# Design review: a nanobody against cytidine deaminase

Target, cytidine deaminase: MDWQPLIKAAHEAIKNSYAPYSHYRVASSILGESGKIYTGVNVENASYGLTVCAERTAIFRAISEGERKFKALFVLADGNNKPVPCGACLQVIKEFANSIPIACGTLGSEEIFLSNLNELLPYPFEFKKG

Starting nanobody, numbered sequentially along the chain: QLQLVESGGGLVQAGGSLRLSCTASGRAYAMGWFRQGPGKEREFVALINLSGDFQYYADSVKGRFTISRDNAKNTLYLQMNSLKSEDTAVYYCAATNNPYLRISNLDYWGKGTRVTVSS

The predicted pose of the binder on its target:
Amino acid sequence: MDWQPLIKAAHEAIKNSYAPYSHYRVASSILGESGKIYTGVNVENASYGLTVCAERTAIFRAISEGERKFKALFVLADGNNKPVPCGACLQVIKEFANSIPIACGTLGSEEIFLSNLNELLPYPFEFKKG
Amino acid sequence: QLQLVESGGGLVQAGGSLRLSCTASGRAYAMGWFRQGPGKEREFVALINLSGDFQYYADSVKGRFTISRDNAKNTLYLQMNSLKSEDTAVYYCAATNNPYLRISNLDYWGKGTRVTVSS
């Protein structure tokens, strides 16, 4: 699949990041099974436990619009060398995806970290499904 | 060191098709195609990761070229359709074993295979 639309969408979205406490802007773009792309940004809170990551923001938006399965995830961060999704975000992604490609970039850099869900979360929490 | 050998270049008429191959001496995390036309700088053409689920194309070839790989044979392919005279170039296979890759430049390079598109 062509990743240019996902990368472009995240670059457009990152301007809307709300990160007054960390000053760490993050955006994510996620491809739904429908072929539609959804974006999200990190939304920080003074109570840090209420902060929502960009990945979860994008997923929740997509689910609210009727998606149930995803094909790919891109994460873009400002000024950090390791914009890999955290374990909590990976677990949320796993609820709606099998092994999907995950790519991570840094604003202003041509460098991209390439991985997939199974590499980043090899032992997810799962209930037995019917 | 990873060794890359391209093949499949040749002379083809505009509008035609050609398939390039690149055999690698081992597995690579990502592989790609670059090209250098007469009097021009080397430019990115396409990239594919090991699983094949990440593919990325230069705007100039999008919709006409398809990158693929056969991991059992350690072989990279570039299917080139609807060829134009501006596609005339030496095509280079490139690869990396670094998951932090630069799309515009990779670590290992082949010697290239020449493609000439006649009008």

All structures and effects on binding were computed rather than measured.

## The target's helices and the E110 loop

In round 1, the binder carrying Y29R was predicted to bind better than the start and became the running best. Y29 had hydrogen-bonded to the backbone of target L114 and packed against that residue. Arginine kept the hydrogen bond and traded the packing for a salt bridge to target E119, on a helix. That charge pairing probably supplied the gain.

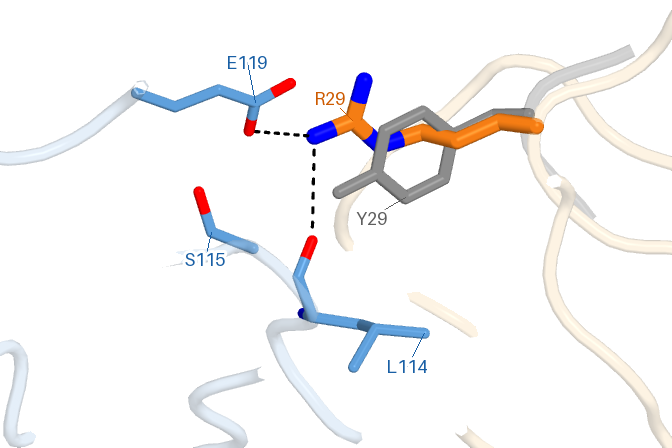
Y29R beside target L114, S115 and E119, with the old side chain gray, the new one orange and target residues blue. Only one of the repeated predictions is pictured each time, with dashes for its possible hydrogen bonds; the discussion ignores those that don't recur across predictions.

Round 2 modelled Y56N, which appeared to impair binding, so tyrosine stayed. Its ring had rested on the target's helical Q4 and I7, whereas asparagine only grazed target D2 and Q4. A short polar side chain seemed unable to cover this patch.

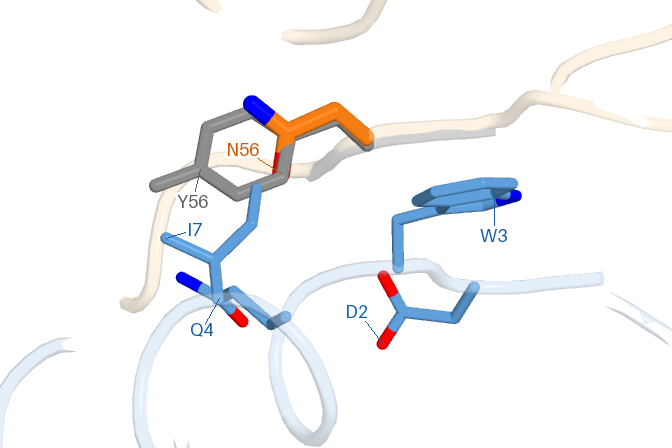
Y56N with target D2, W3, Q4 and I7.

According to the round 3 prediction, I103R made the binder about as good at holding the target as the running best, and it was not adopted. Isoleucine's packing against target I112 gave way to a glancing contact with target E110. Despite the opposite charges, no salt bridge formed.

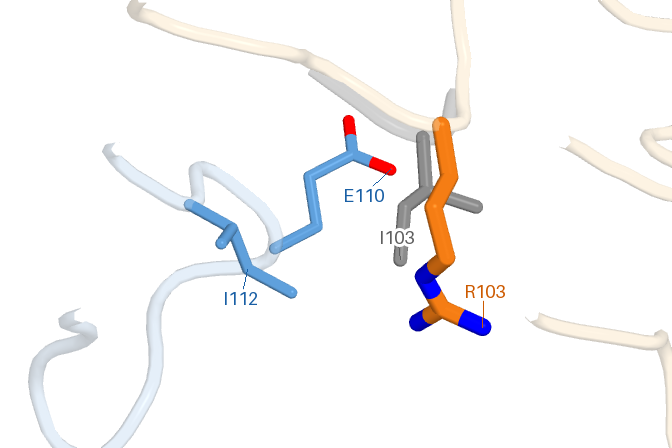
I103R with target E110 and I112.

## The strands and the target's N-terminus

Round 4 tested R102Y, and predicted affinity worsened sharply, so arginine was retained. R102 had lain against target E111, while tyrosine also reached K82 and F113. However, the binder shifted, losing the hydrogen bonds from its R29 to target L114 and from its Q55 to target M1. The added local packing may have come at the expense of the overall fit.

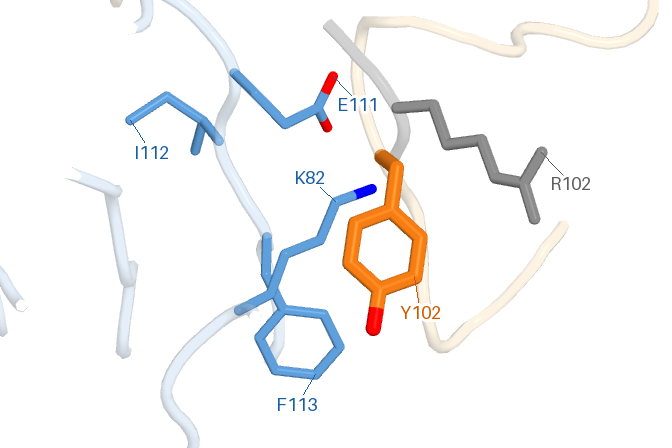
R102Y with target K82, E111, I112 and F113, the old binder laid onto the new pose.

In round 5, the sequence containing G52I was predicted to bind far more loosely and was dropped. Glycine had only brushed target M1. Isoleucine reached target P101, but binder D53 lost its own contact there, R29 lost its hydrogen bond to target L114, and K62 lost its salt bridge to target D2. This binder loop may need glycine's small size or backbone freedom.

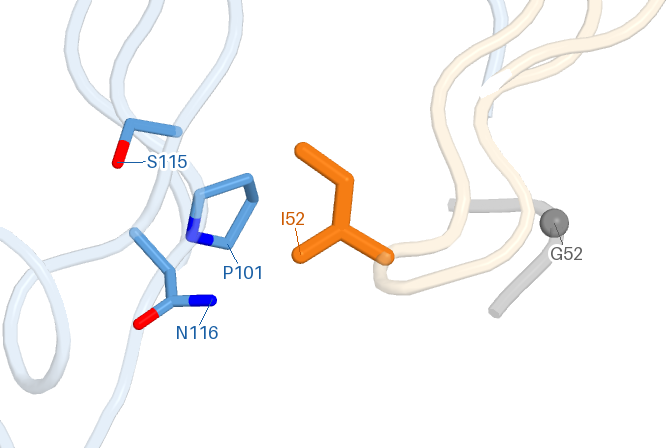
G52I with target P101, S115 and N116, the old binder laid onto the new pose.

The F54M variant of round 6 had far lower computed affinity than the running best and was set aside. F54 had sat among target W3, A103 and L114, a hydrophobic cluster joining helix and strands. With methionine, the binder could not be placed reliably. A flexible chain may be a poor substitute for a flat ring here.

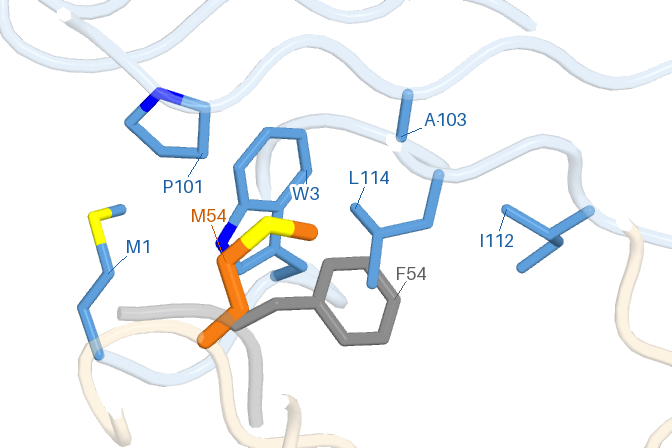
F54M laid onto the earlier design's pose, with target W3, A103 and L114.

## Around target I112 and E119

Carrying I103L in round 7, the binder improved in predicted binding, making Y29R+I103L the running best. Leucine preserved the packing against target I112 and added a backbone-to-backbone hydrogen bond with target E110. Elsewhere, the backbone of binder Y57 regained a hydrogen bond to target Q4 that had been lost in round 1. Moving the side chain's branch outward may have let the main chain settle against the target.

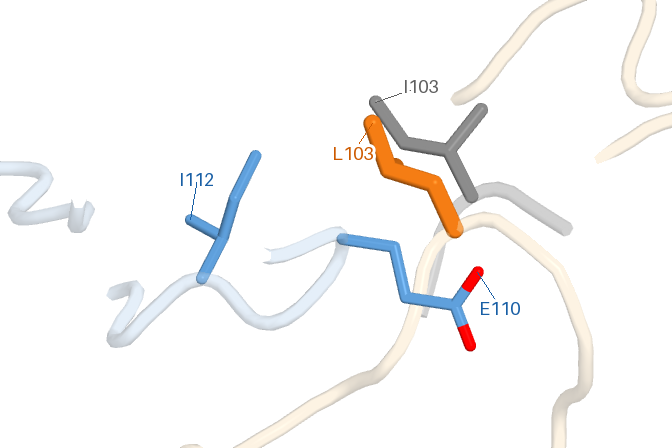
I103L with target E110 and I112.

Round 8 modelled R29M, which appeared to weaken binding, so R29 remained. The salt bridge to target E119 disappeared, and methionine made only marginal contact with target L114. Since both tyrosine and methionine ranked below arginine, positive charge seemed to matter more than bulk or length alone.

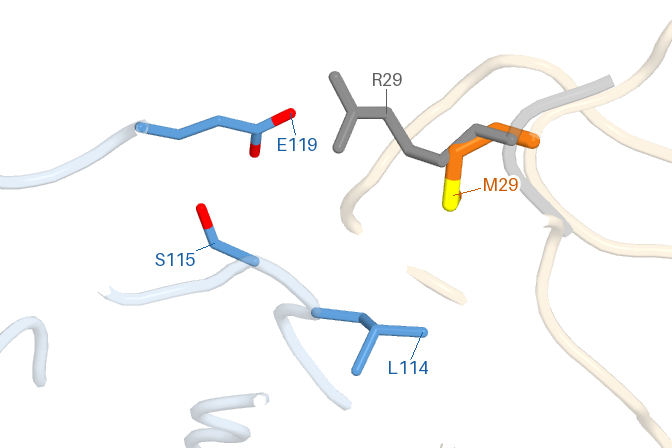
R29M with target L114, S115 and E119.

## The hydrophobic surface around target W3

By the round 9 prediction, F54I made the binder much worse at holding the target, and it was rejected. Isoleucine still touched target W3 and L114 but met P101 instead of A103. The shorter, branched side chain probably filled the space less fully than the ring.

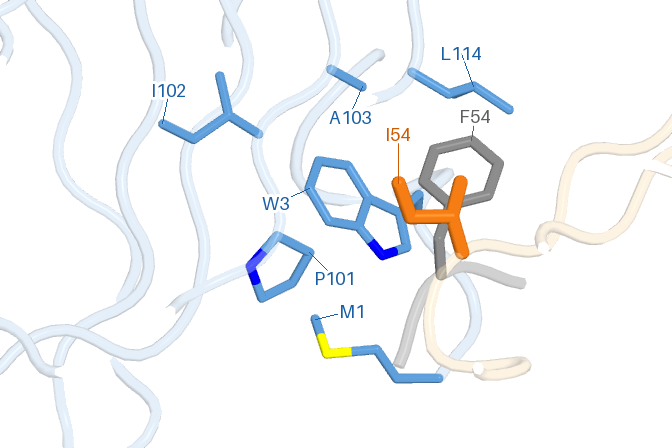
F54I with target W3, P101, A103 and L114.

Round 10 tried F54D, and predicted affinity fell steeply, leaving the running best unchanged. No dependable pose emerged to compare with phenylalanine's packing against target W3, A103 and L114. Burying a carboxylate among those nonpolar residues would be expected to be costly.

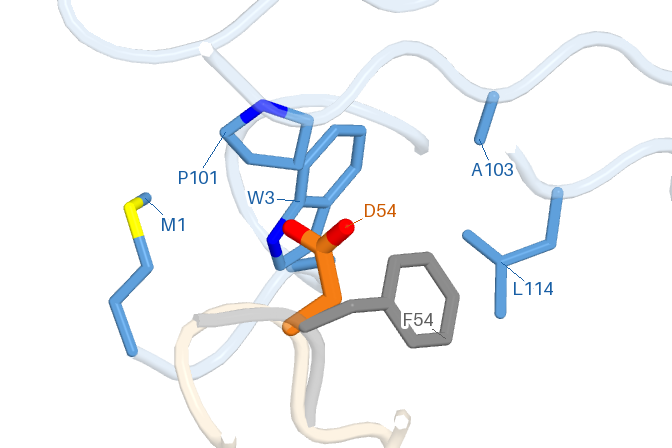
F54D laid onto the earlier design's pose, with target W3, A103 and L114.

In round 11, the sequence containing F54Y was modelled as binding far more loosely and was discarded. Its placement was too uncertain to show what became of the ring's contacts with target W3, A103 and L114. Tyrosine adds only a hydroxyl, which suggested that the site lacked either room or a polar partner for it.

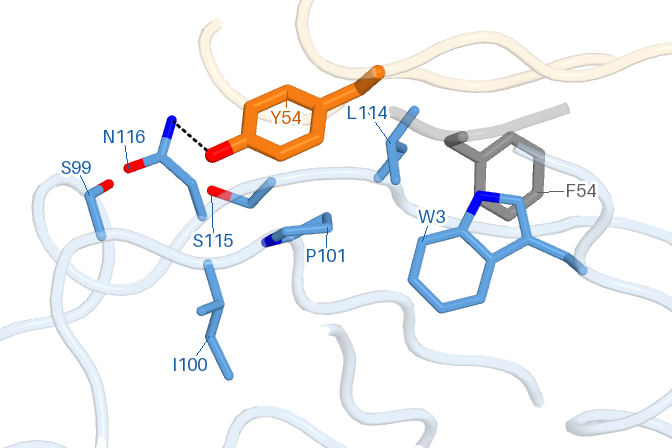
F54Y with target W3, P101 and L114.

The Y56L variant of round 12 had higher computed affinity, and Y29R+Y56L+I103L became the running best. Where tyrosine had contacted target Q4 and I7, leucine also engaged W3, and binder F54 gained packing against target I112. Binder L103 lost its contacts with target E110 and I112, but a compact hydrophobic fit against the helix apparently outweighed that.

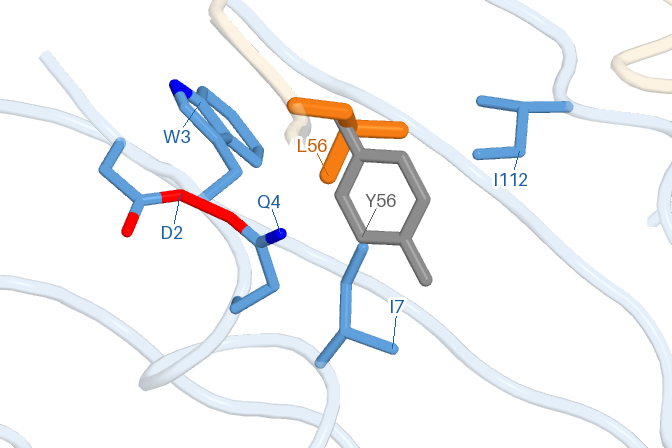
Y56L with target W3, Q4, I7 and I112.

Carrying F54W in round 13, the binder was severely impaired in predicted binding, so phenylalanine stayed. Tryptophan touched the same target residues, W3, A103, I112 and L114, so its own contacts did not explain the drop. The larger ring may have displaced its neighbours, since binder G52 lost a backbone hydrogen bond to target M1, and binder Q55 and Y57 lost packing against target M1 and D2, respectively.

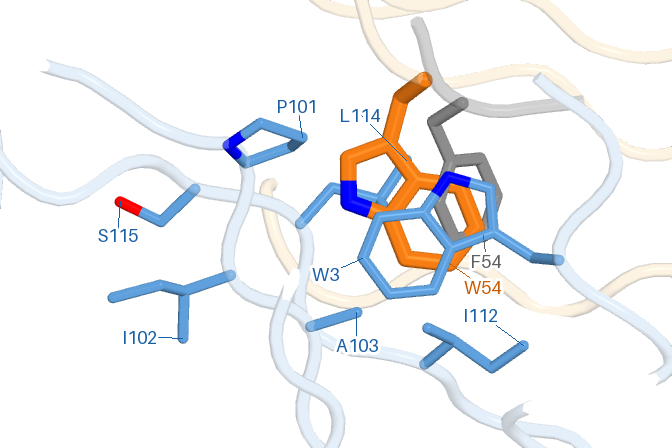
F54W with target W3, A103, I112 and L114.

Round 14 modelled L56I, which appeared to impair binding and was not kept. Leucine had spanned target W3, Q4 and I7, whereas its isomer reached only Q4. Hydrophobicity alone seemed insufficient, and branching next to the backbone probably limited how much of the helix the side chain could cover.

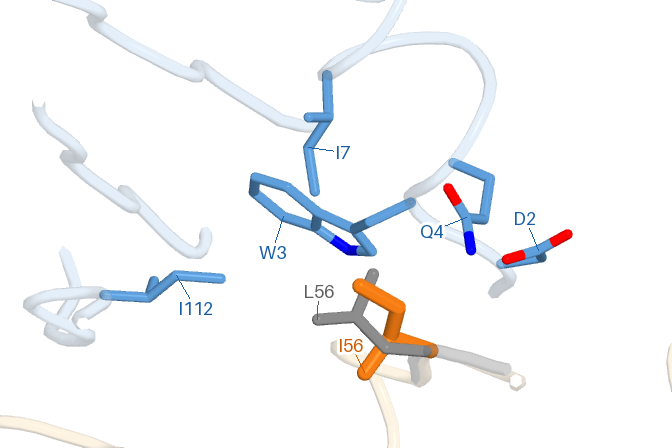
L56I with target W3, Q4 and I7.

According to the round 15 prediction, D53W made the binder far worse at holding the target, and aspartate was retained. Tryptophan kept the backbone hydrogen bond to target W3 and the contact with P101, adding packing against W3 and L114 and a backbone hydrogen bond to M1. However, binder R29 lost both its hydrogen bond to target L114 and its salt bridge to E119, and binder G52 lost its bond to target M1. The new bulk seemed to displace interactions worth more than those it made.

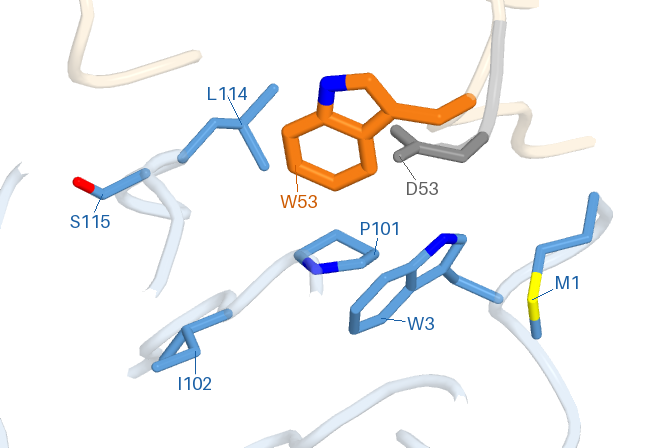
D53W with target M1, W3, P101 and L114.

## The interface as a whole

The best design overall was Y29R+Y56L+I103L. Its predicted binding was far better than that of the start, and its interface was modelled with moderate confidence.

Final sequence: QLQLVESGGGLVQAGGSLRLSCTASGRARAMGWFRQGPGKEREFVALINLSGDFQLYADSVKGRFTISRDNAKNTLYLQMNSLKSEDTAVYYCAATNNPYLRLSNLDYWGKGTRVTVSS

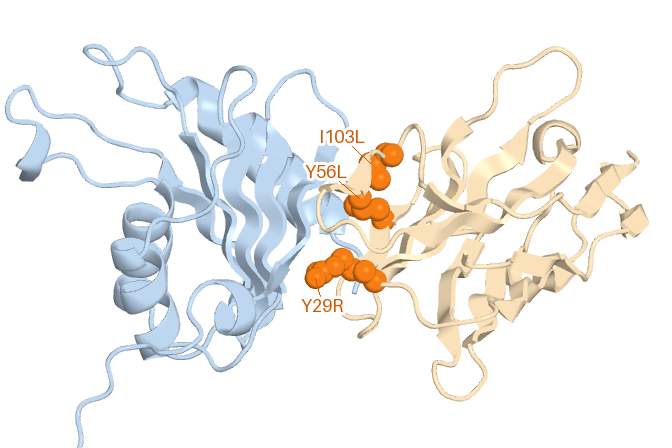
The final complex, with the target pale blue, the binder pale orange and the side chains of Y29R+Y56L+I103L as orange spheres.

The predictions favored a closely fitted hydrophobic centre. Binder position 54 needed phenylalanine against target W3, A103, I112 and L114, as every replacement tried fared far worse. Position 56 did best with leucine across target W3, Q4 and I7, and position 29 with arginine paired to target E119. Leucine was also preferred at 103, although it made no contact in the final model, leaving its role there uncertain.

Backbone hydrogen bonds framed that centre, joining binder G52, D53 and Q55 to the target's N-terminus, and binder P99 and L101 to target L114 and I112 on a strand. Binder Y100 covered target K82, E111 and F113, while binder K62 and R102 formed salt bridges to target D2 and E111. Of these binder positions, only 52, 53 and 102 were varied, and each did better with its original residue.

The predictions argued against bulky side chains at 52 and 53, short polar or beta-branched ones at 56, and neutral replacements for the arginines at 29 and 102. Above all, they favored keeping F54 and avoiding extra packing that disturbed the surrounding hydrogen bonds and salt bridges.